Our target is a ribosomal-protein-serine acetyltransferase from Bacillota, or possibly one domain of it.

Its sequence is: MIIETKRLSLRTFQEKDFADTFAIYKDNETCRYLLHDPWTSETAEDLFNVKISNSQLKRDQMLNLAVVFQNKIIGDLYVWYTDMRETVELGYSFNRAVSGNGFATEALQKLIHVLFEELDIHRIQVNIDSRNQASKKLCERLGMRIEGNFIEDYWNKGEWTMCKVYVGSRKI

The binder is a nanobody, and it starts as: QVQLVESGGGLVQAGGSLRLSCAASGFISAMAYIYWYRQAPGKEREWVAAIITGFGYIEYADSVKGRFTISRDNAKNTVYLQMNSLKPEDTAVYYCYVRSNGGYWGQGTQVTVSA

The predicted pose of the binder on its target:
């Protein structure tokens, strides 16, 4: 799968993407609100191979799309089904060095369009840690509505966390 | 609804190995935690290992770290627990568990480690 924007290509991960992907996920701040710790040299190859295997949106696996800018991987978009028909969750991680350039908005606007118009998705959910202001602002720029504010609903990295749920729906 | 069926338990001598399987039917999100727990006679159920398959993230209880390995075969919708260097204190009923809108437990499989 390849999706094009004005500046970006969104495609499945390839073996050549390892070094750029490791640079994203070894960063403590990038992983602060993720469900996992930063990658280490001991764990990176195995964790990266999972992203390569996540090559199709299926009921039993996540889809990972590399965000490519000028032949470098600057981000990772991930999409997976919920147990409700035509409903997915969406996540993302971007290299902090490219922040402030509108890349996350550009990539996600196109991916959301493809999910609704080409993949027959009805509803897209983004679950964020309530402390994650950057993601809150991003969801707002994408035109998503808040539908949930959950107090201590999720266990993540040794603590109960608060979650906000942002939602987009396919327009009829 | 999710149904979980464990298998692979048995009697083994200390220092031996066993591989447990947890076969799942029904939907499990790529972002759900899948756990192994165990319960020794007269004790509370305790956490052993966990996996989130979408990221490949894995965690172990300190008492089993380095001896047990959790993995998942997505094609078979099955989670495994490879148990090496088994000790008598590992004797327990082992359960798999998925947290999804209330949670789902398997029936358990007995592991007995003789001295």
């Amino acid at each position: 799968m390849i999706i094009e924007t004005k500046r970006l290509s969104l495609r499945t991960f390839q073996e050549k993407d390892f070094a750029d992907t490791f640079a994203i996920y070894k960063d403590n701040e990038t992983c602060r609100y993720l469900l996992h710790d930063p990658w280490t040299s001991e764990t990176a190859e195995d964790l990266f191979n999972v992203k390569i295997s996540n090559s199709q949106l299926k009921r039993d696996q996540m889809l990972n799309l590399a965000v490519v800018f000028q032949n470098k991987i600057i981000g990772d978009l991930y999409v997976w089904y919920t147990d409700m028909r035509e409903t997915v969750e969406l996540g993302y991680s971007f290299n902090r060095a490219v922040s402030g350039n509108g890349f996350a908005t550009e990539a996600l606007q196109k991916l959301i369009h493809v999910l609704f118009e080409e993949l027959d998705i009805h509803r897209i959910q983004v679950n964020i840690d309530s402390r994650n202001q950057a993601s809150k602002k991003l969801c707002e720029r994408l035109g998503m509505r808040i539908e949930g504010n959950f107090i201590e609903d999720y266990w993540n990295k040794g603590e109960w966390t608060m979650c906000k749920v942002y939602v987009g729906s396919r327009k009829i | 609804q999710v149904q979980l069926v464990e298998s692979g338990g048995g009697l083994v001598q200390a220092g031996g190995s066993l591989r447990l399987s947890c076969a799942a039917s029904g939907f499990i999100s790529a972002m759900a935690y899948i756990y192994w727990y165990r319960q020794a006679p007269g004790k509370e159920r305790e956490w052993v290992a966990a996996i989130i398959t979408g990221f490949g993230y894995i965690e172990y209880a300190d008492s089993v770290k380095g001896r047990f390995t959790i993995s998942r075969d997505n094609a078979k919708n099955t989670v495994y627990l490879q148990m090496n260097s088994l000790k008598p204190e590992d004797t327990a009923v082992y359960y798999c568990y998925v947290r999804s809108n209330g949670g789902y437990w398997g029936q358990g499989t007995q592991v007995t480690v003789s001295a």

We number each chain sequentially, without an antibody numbering scheme. The target's site combines a loop around Leu35 and His36, a helix bearing Leu47 and Val50, a loop from Arg59 to Met62, and strands and turns around Trp80 and Tyr154. Nothing here comes from a binding experiment; every structure and outcome is a prediction.

## Step 1: Positions 52, 53 and 57

We begin in the nanobody's CDR2, with methionine in place of both Ile52 and Thr53, and leucine in place of Tyr57. Ile52 rests on the target's Leu35, Thr53 grazes its Val50, and Tyr57 lies against its His36.

The design ranks far worse than the start. No reliable binding pose emerges, and we cannot tell which mutation is responsible.

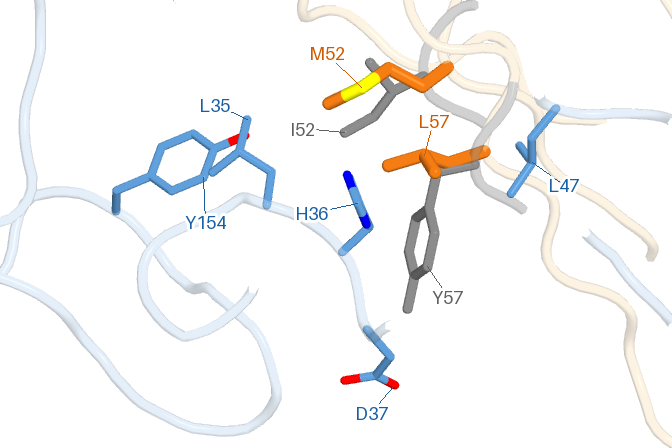
Leucine at 57 and methionine at 52 near the target's Leu35 and His36, with old side chains gray, new ones orange and target residues blue. These views use one predicted model apiece and draw its polar contacts as dashes; a bond that most other predictions lack is treated as absent in the text.

## Step 2: Position 55

Now we put methionine in place of Phe55, whose ring meets the target's His36 and Tyr78.

This ranks better and becomes the best design so far. Met55 settles against the target's Met62. The binder's Tyr57 gains hydrogen bonds to the target's His36 and Trp39 and leans on the latter, while Ile52 leaves Leu35. A flexible side chain may let the loop seat more comfortably than a rigid ring does.

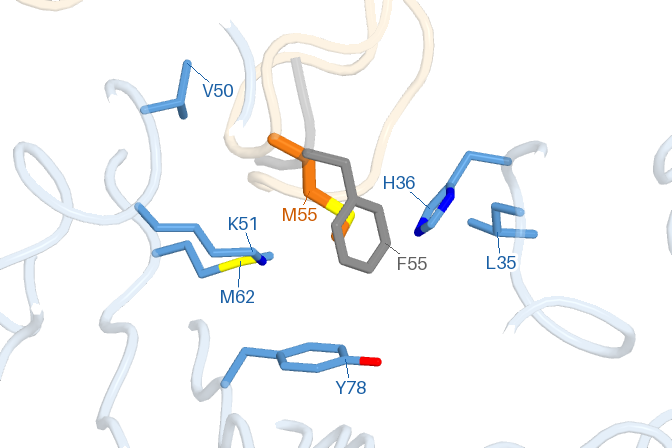
Methionine at 55 among the target's His36, Met62 and Tyr78.

## Step 3: Positions 29, 30, 31 and 33

In CDR1, we try proline in place of Ser29, valine in place of Ala30, glycine in place of Met31 and lysine in place of Tyr33. Ser29 skims the target's Trp80 and Tyr81. Ala30 and Met31 touch its Met62 and Trp80, Met31 also reaches its Leu35, and Tyr33 hydrogen-bonds to that leucine's backbone.

The result ranks far better, and we keep all four. Pro29 meets the target's Thr82, Val30 covers Asp60 through Met62, and Gly31 makes only faint contact. Lys33 keeps the backbone bond and also lies along Leu35. Elsewhere, the binder's Tyr35 bonds to the target's Trp155 backbone, Ile52 regains Leu35 and Met55 reaches Tyr78, though Tyr57 loses its recent gains. Redistributing bulk may improve the loop's fit, but this step cannot divide the credit.

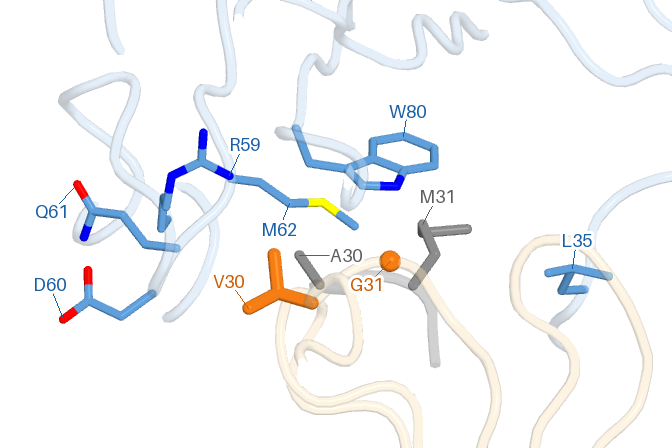
Valine at 30 and glycine at 31 beside the target's Asp60, Gln61, Met62 and Trp80.

## Step 4: Position 57

Take leucine in place of Tyr57, this time alone. The tyrosine currently contacts the target's His36 and Leu47 and hydrogen-bonds to its Asp37 backbone.

The design ranks worse. Leucine holds only His36, although the binder's Tyr35 picks up the target's Tyr154. Lacking a hydroxyl, leucine cannot make the old bond, and it is probably too short to span this patch.

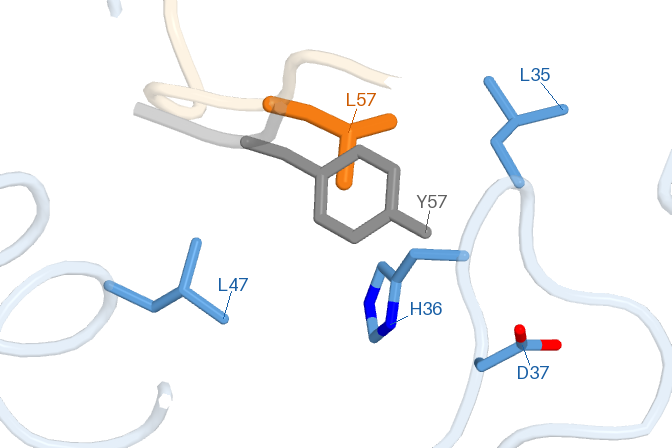
Leucine at 57 near the target's His36, Asp37 and Leu47.

## Step 5: Positions 27, 57 and 103

Next come leucine in place of Phe27, tryptophan in place of Tyr57 and histidine in place of Gly103. Phe27 touches the target's Arg59, Thr82 and Asp83, Tyr57 sits as just described, and Gly103, in CDR3, has no lasting contact.

Together they rank better, giving a new best design so far. Leu27 retains only Asp83, Trp57 spreads across His36, Asp37 and Leu47, and His103 bonds to the target's Asp153 backbone. The binder's Tyr35 now rests against the target's Tyr154 and hydrogen-bonds to it. The broader ring and the added polar contacts could each contribute.

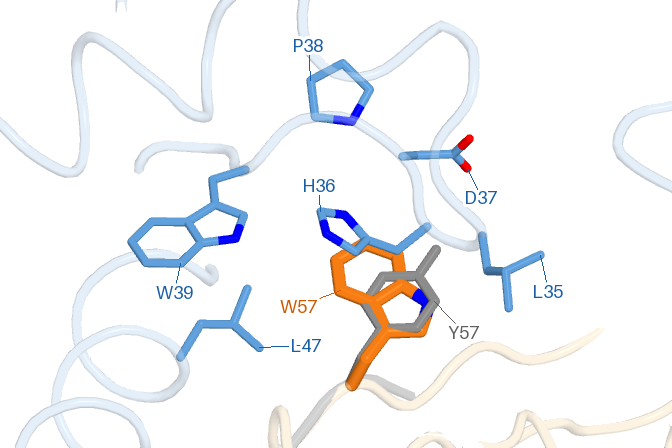
Tryptophan at 57 beside the target's His36, Asp37 and Leu47.

## Step 6: Positions 29, 35, 55 and 99

We put arginine in place of Pro29, phenylalanine in place of both Tyr35 and Met55, and methionine in place of Arg99. On the target, Pro29 touches Thr82, Met55 touches Met62 and Tyr78, Tyr35 and Arg99 both contact Tyr154, and Arg99 forms a salt bridge with Asp153.

This combination ranks far worse, with no dependable pose. Removing both a hydrogen-bonding hydroxyl and a paired charge is a plausible cause, though neither is isolated.

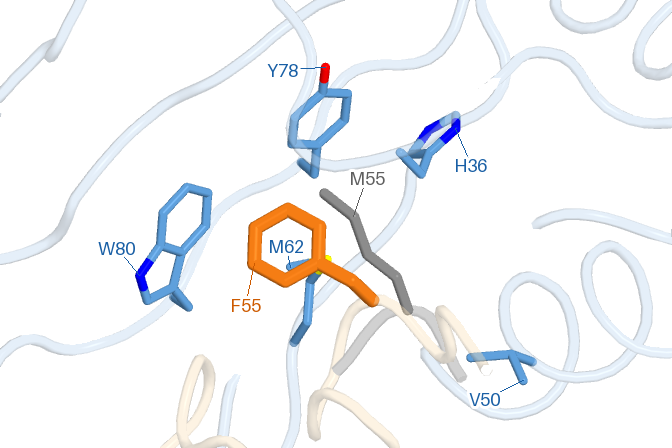
Phenylalanine at 55 near the target's His36, Met62 and Tyr78.

## Step 7: Position 33

Here we have tyrosine in place of Lys33, which lies along the target's Leu35 and bonds to its backbone.

That single reversion ranks far worse. Tyrosine keeps both interactions, while the binder's Tyr35 loses its packing against the target's Tyr154. The contacts hardly explain so large a drop; lysine's slender shape or its charge may matter.

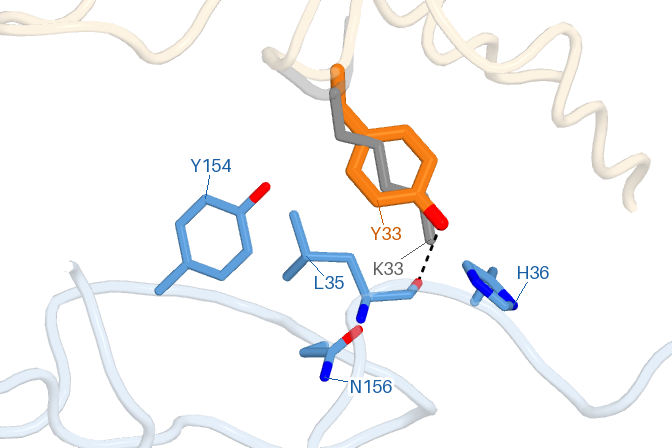
Tyrosine at 33 near the target's Leu35 and Tyr154.

## Step 8: Positions 31, 33, 56 and 59

We try phenylalanine in place of Gly31, asparagine in place of Lys33, threonine in place of Gly56 and aspartate in place of Glu59. Lys33 holds the target's Leu35, which Glu59 just brushes. Gly31 grazes the target's Met62 and Trp80, and Gly56 its Leu47 and Val50.

The variant ranks far worse and cannot be placed with confidence. Crowding at either glycine site, or the loss of lysine, could be responsible.

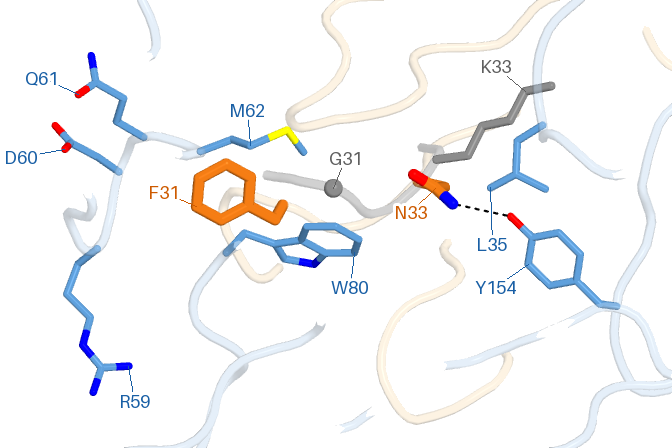
Phenylalanine at 31 and asparagine at 33 near the target's Leu35, Met62 and Trp80.

## Step 9: Positions 27, 30 and 99

Consider asparagine in place of both Leu27 and Val30, with lysine in place of Arg99. Leu27 touches the target's Asp83, Val30 covers Asp60 through Met62 and Trp80, and Arg99 engages Asp153 and Tyr154.

Again the design ranks far worse. Lys99 preserves arginine's contacts, but Asn27 nearly lets go, and Asn30 gives up Asp60 while gaining a backbone hydrogen bond to Trp80. The binder's Pro29 loses Thr82, and Ile52 gains His36. Polar side chains may suit this part of CDR1 poorly.

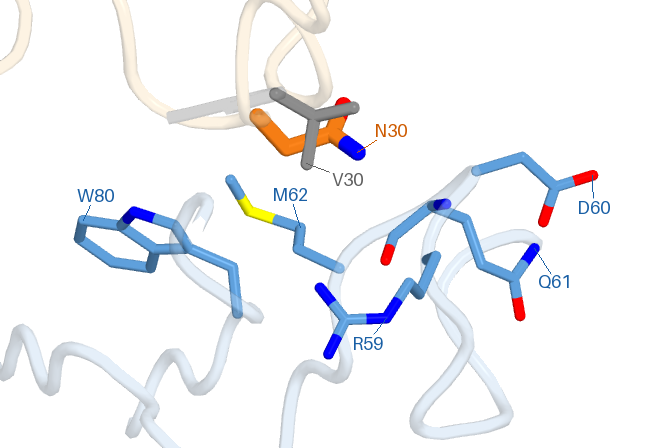
Asparagine at 30 beside the target's Gln61, Met62 and Trp80.

## Step 10: Position 57

Now it is glutamine in place of Trp57, the ring covering the target's His36, Asp37 and Leu47.

Glutamine ranks worse. It touches His36 and Leu47 and even hydrogen-bonds to His36, but misses Asp37. Taken with the leucine result, this suggests that broad aromatic coverage counts for more than an extra bond.

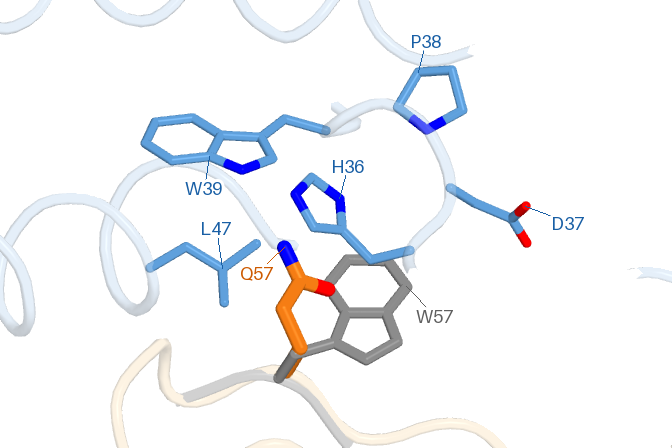
Glutamine at 57 near the target's His36, Asp37 and Leu47.

## Step 11: Position 56

We put aspartate in place of Gly56, which lightly touches the target's Leu47 and Val50.

This one mutation ranks far worse and leaves no trustworthy pose. A charge may be unwelcome beside those hydrophobic residues, or the loop may need glycine's small size and backbone freedom.

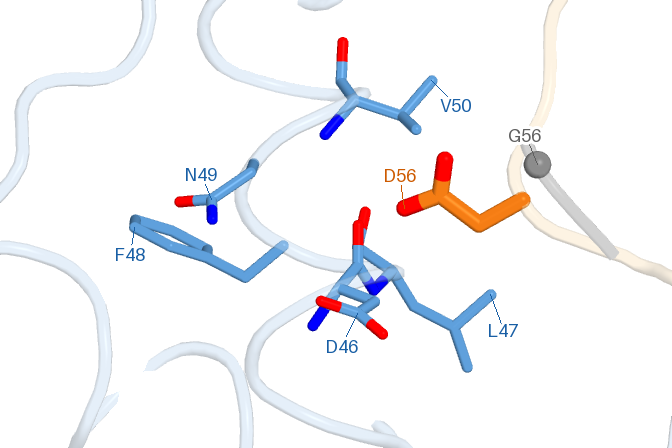
Aspartate at 56, overlaid on the earlier design's pose, near the target's Leu47 and Val50.

## Step 12: Positions 33, 35 and 103

This step has leucine in place of both Lys33 and His103, and arginine in place of Tyr35. Lys33 bonds to the target's Leu35 backbone, His103 to its Asp153 backbone, and Tyr35 to its Tyr154.

The design ranks far worse, without a convincing pose. Neither leucine side chain can hydrogen-bond, so several anchors probably go at once.

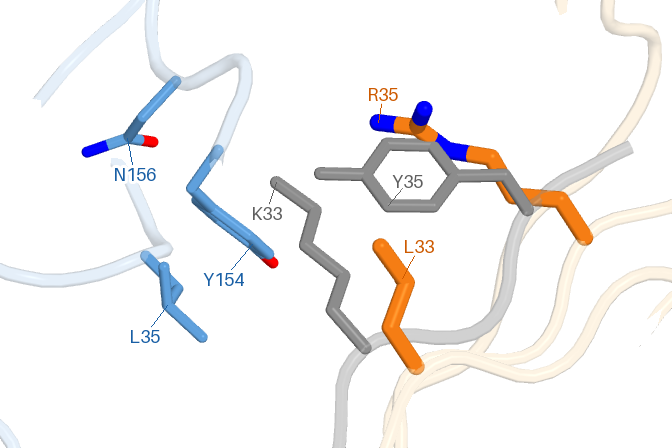
Arginine at 35 and leucine at 33 near the target's Leu35 and Tyr154.

## Step 13: Positions 29, 30, 31 and 56

Next we have tryptophan in place of Pro29, isoleucine in place of Val30, methionine in place of Gly31 and tyrosine in place of Gly56. The first three face the target's Thr82, Trp80 and Asp60 through Met62, while Gly56 skims its helix.

These rank far worse, and the pose is uncertain. Every replacement is larger, so crowding is a reasonable guess.

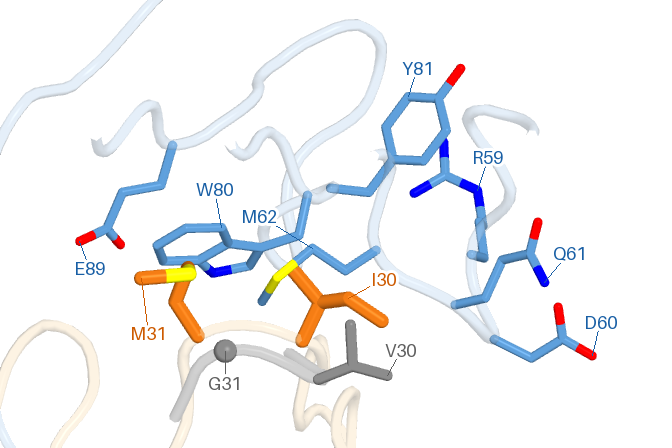
Isoleucine at 30 and methionine at 31, overlaid on the earlier design's pose, near the target's Met62 and Trp80.

## Step 14: Positions 30, 97 and 99

We try glutamine in place of Val30, isoleucine in place of Tyr97 and methionine in place of Arg99. Val30 sits by the target's Asp60 through Met62 and Trp80. Tyr97 brushes its Tyr154, which Arg99 contacts while pairing with Asp153.

The outcome ranks far worse. Gln30 behaves like the earlier asparagine, and Ile97 has no stable contact. Met99 trades the salt bridge for a backbone hydrogen bond to Tyr154 and contact with Trp155. The binder's Pro29 and Tyr35 lose their partners, while Ile52 and His103 gain the target's His36 and Trp160, respectively. The new contacts apparently cannot repay the losses.

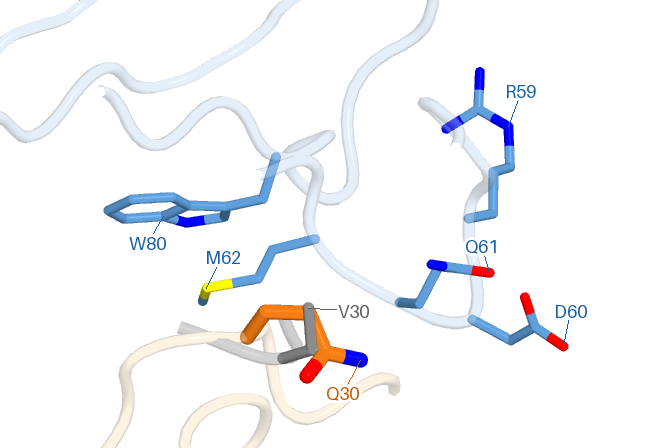
Glutamine at 30 beside the target's Gln61, Met62 and Trp80.

## Step 15: Position 27

Take phenylalanine in place of Leu27, which touches only the target's Asp83.

The two rank about the same, so leucine stays. The ring regains Arg59 and Thr82 to no evident benefit. Step 5 therefore probably owes its gain to Trp57, His103 or both.

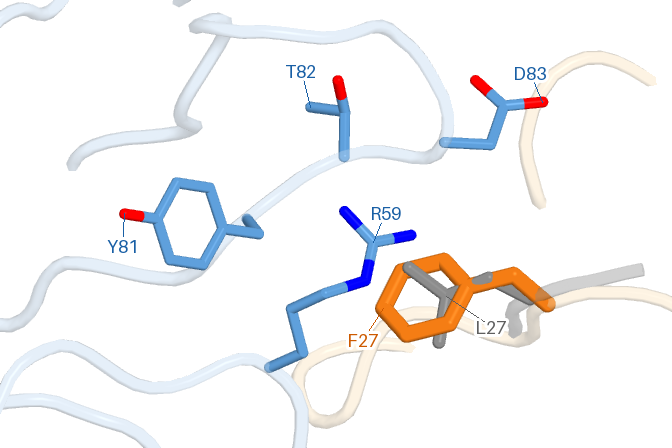
Phenylalanine at 27 near the target's Arg59, Thr82 and Asp83.

## Step 16: Positions 31, 59, 97 and 103

Here we put alanine in place of Gly31, arginine in place of Glu59, glutamate in place of Tyr97 and isoleucine in place of His103. On the target, Gly31 skims Met62 and Trp80, Glu59 skims Leu35, Tyr97 skims Tyr154, and His103 bonds to the Asp153 backbone.

This set ranks far worse and yields no reliable pose. The altered charges, added methyl group and missing histidine are all suspects.

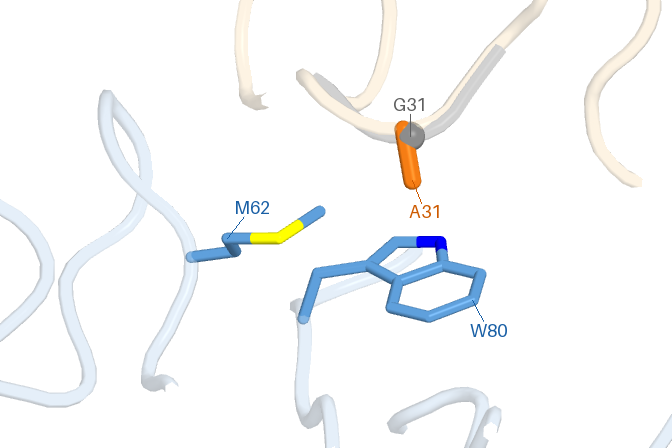
Alanine at 31 beside the target's Met62 and Trp80.

## Step 17: Position 33

We try leucine in place of Lys33 by itself, at the contact with the target's Leu35 side chain and backbone.

Leucine ranks far worse. It touches the target's Leu35 and Tyr154 but makes no backbone bond. The binder's Leu27 loses Asp83, Val30 loses Trp80, and Tyr35 loses its bond to Tyr154. Since tyrosine keeps the backbone bond and also fares badly, lysine probably offers a particular combination of reach, flexibility and charge.

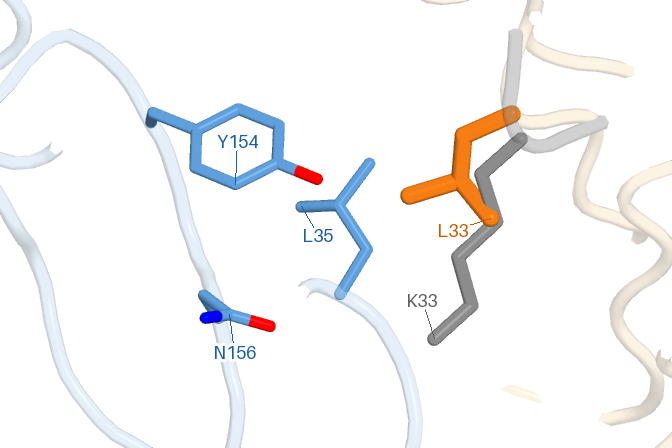
Leucine at 33 near the target's Leu35 and Tyr154.

## What this target wants

The overall best is the design from step 5, carrying the mutations of steps 2, 3 and 5. It ranks far better than the start, and its interface is predicted with confidence.

Its sequence is: QVQLVESGGGLVQAGGSLRLSCAASGLIPVGAKIYWYRQAPGKEREWVAAIITGMGWIEYADSVKGRFTISRDNAKNTVYLQMNSLKPEDTAVYYCYVRSNGHYWGQGTQVTVSA

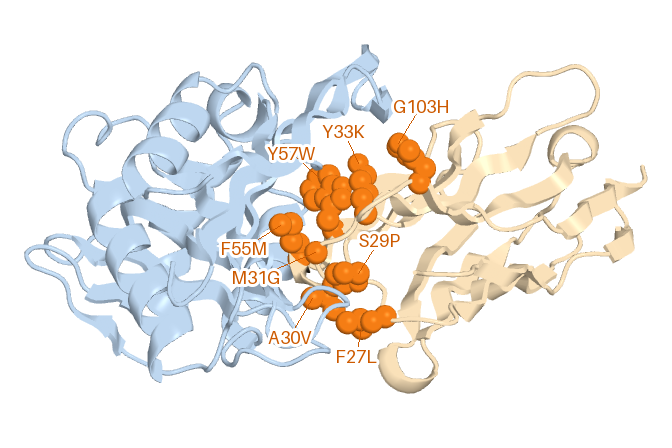
The whole final complex, with the target pale blue, the binder pale orange and side chains that differ from the start as orange spheres.

In CDR1, the predictions favor lysine at 33 against the target's Leu35, and a compact Pro29, Val30 and Gly31 facing the surface around Met62, Trp80 and Thr82, though those three are never tested singly. Position 27 accepts leucine or phenylalanine.

In CDR2, they favor flexible methionine at 55 against the target's Met62 and Tyr78, glycine at 56, and a large aromatic at 57 over His36, Asp37 and Leu47. The binder's Ile52 supports the Leu35 contact, Gly54 makes a backbone bond to the target's Asn54, and framework Asn74 bonds to its Asp60 backbone.

Around the target's Asp153 and Tyr154, the favored design offers hydrogen bonds from Tyr35 and His103 and a positive charge from Arg99, although no step isolates these.

The predictions argue against tyrosine or leucine at 33, aspartate at 56, and leucine or glutamine at 57. More tentatively, because the evidence comes from combined mutations, they discourage polar residues at 30 and any added bulk at 31.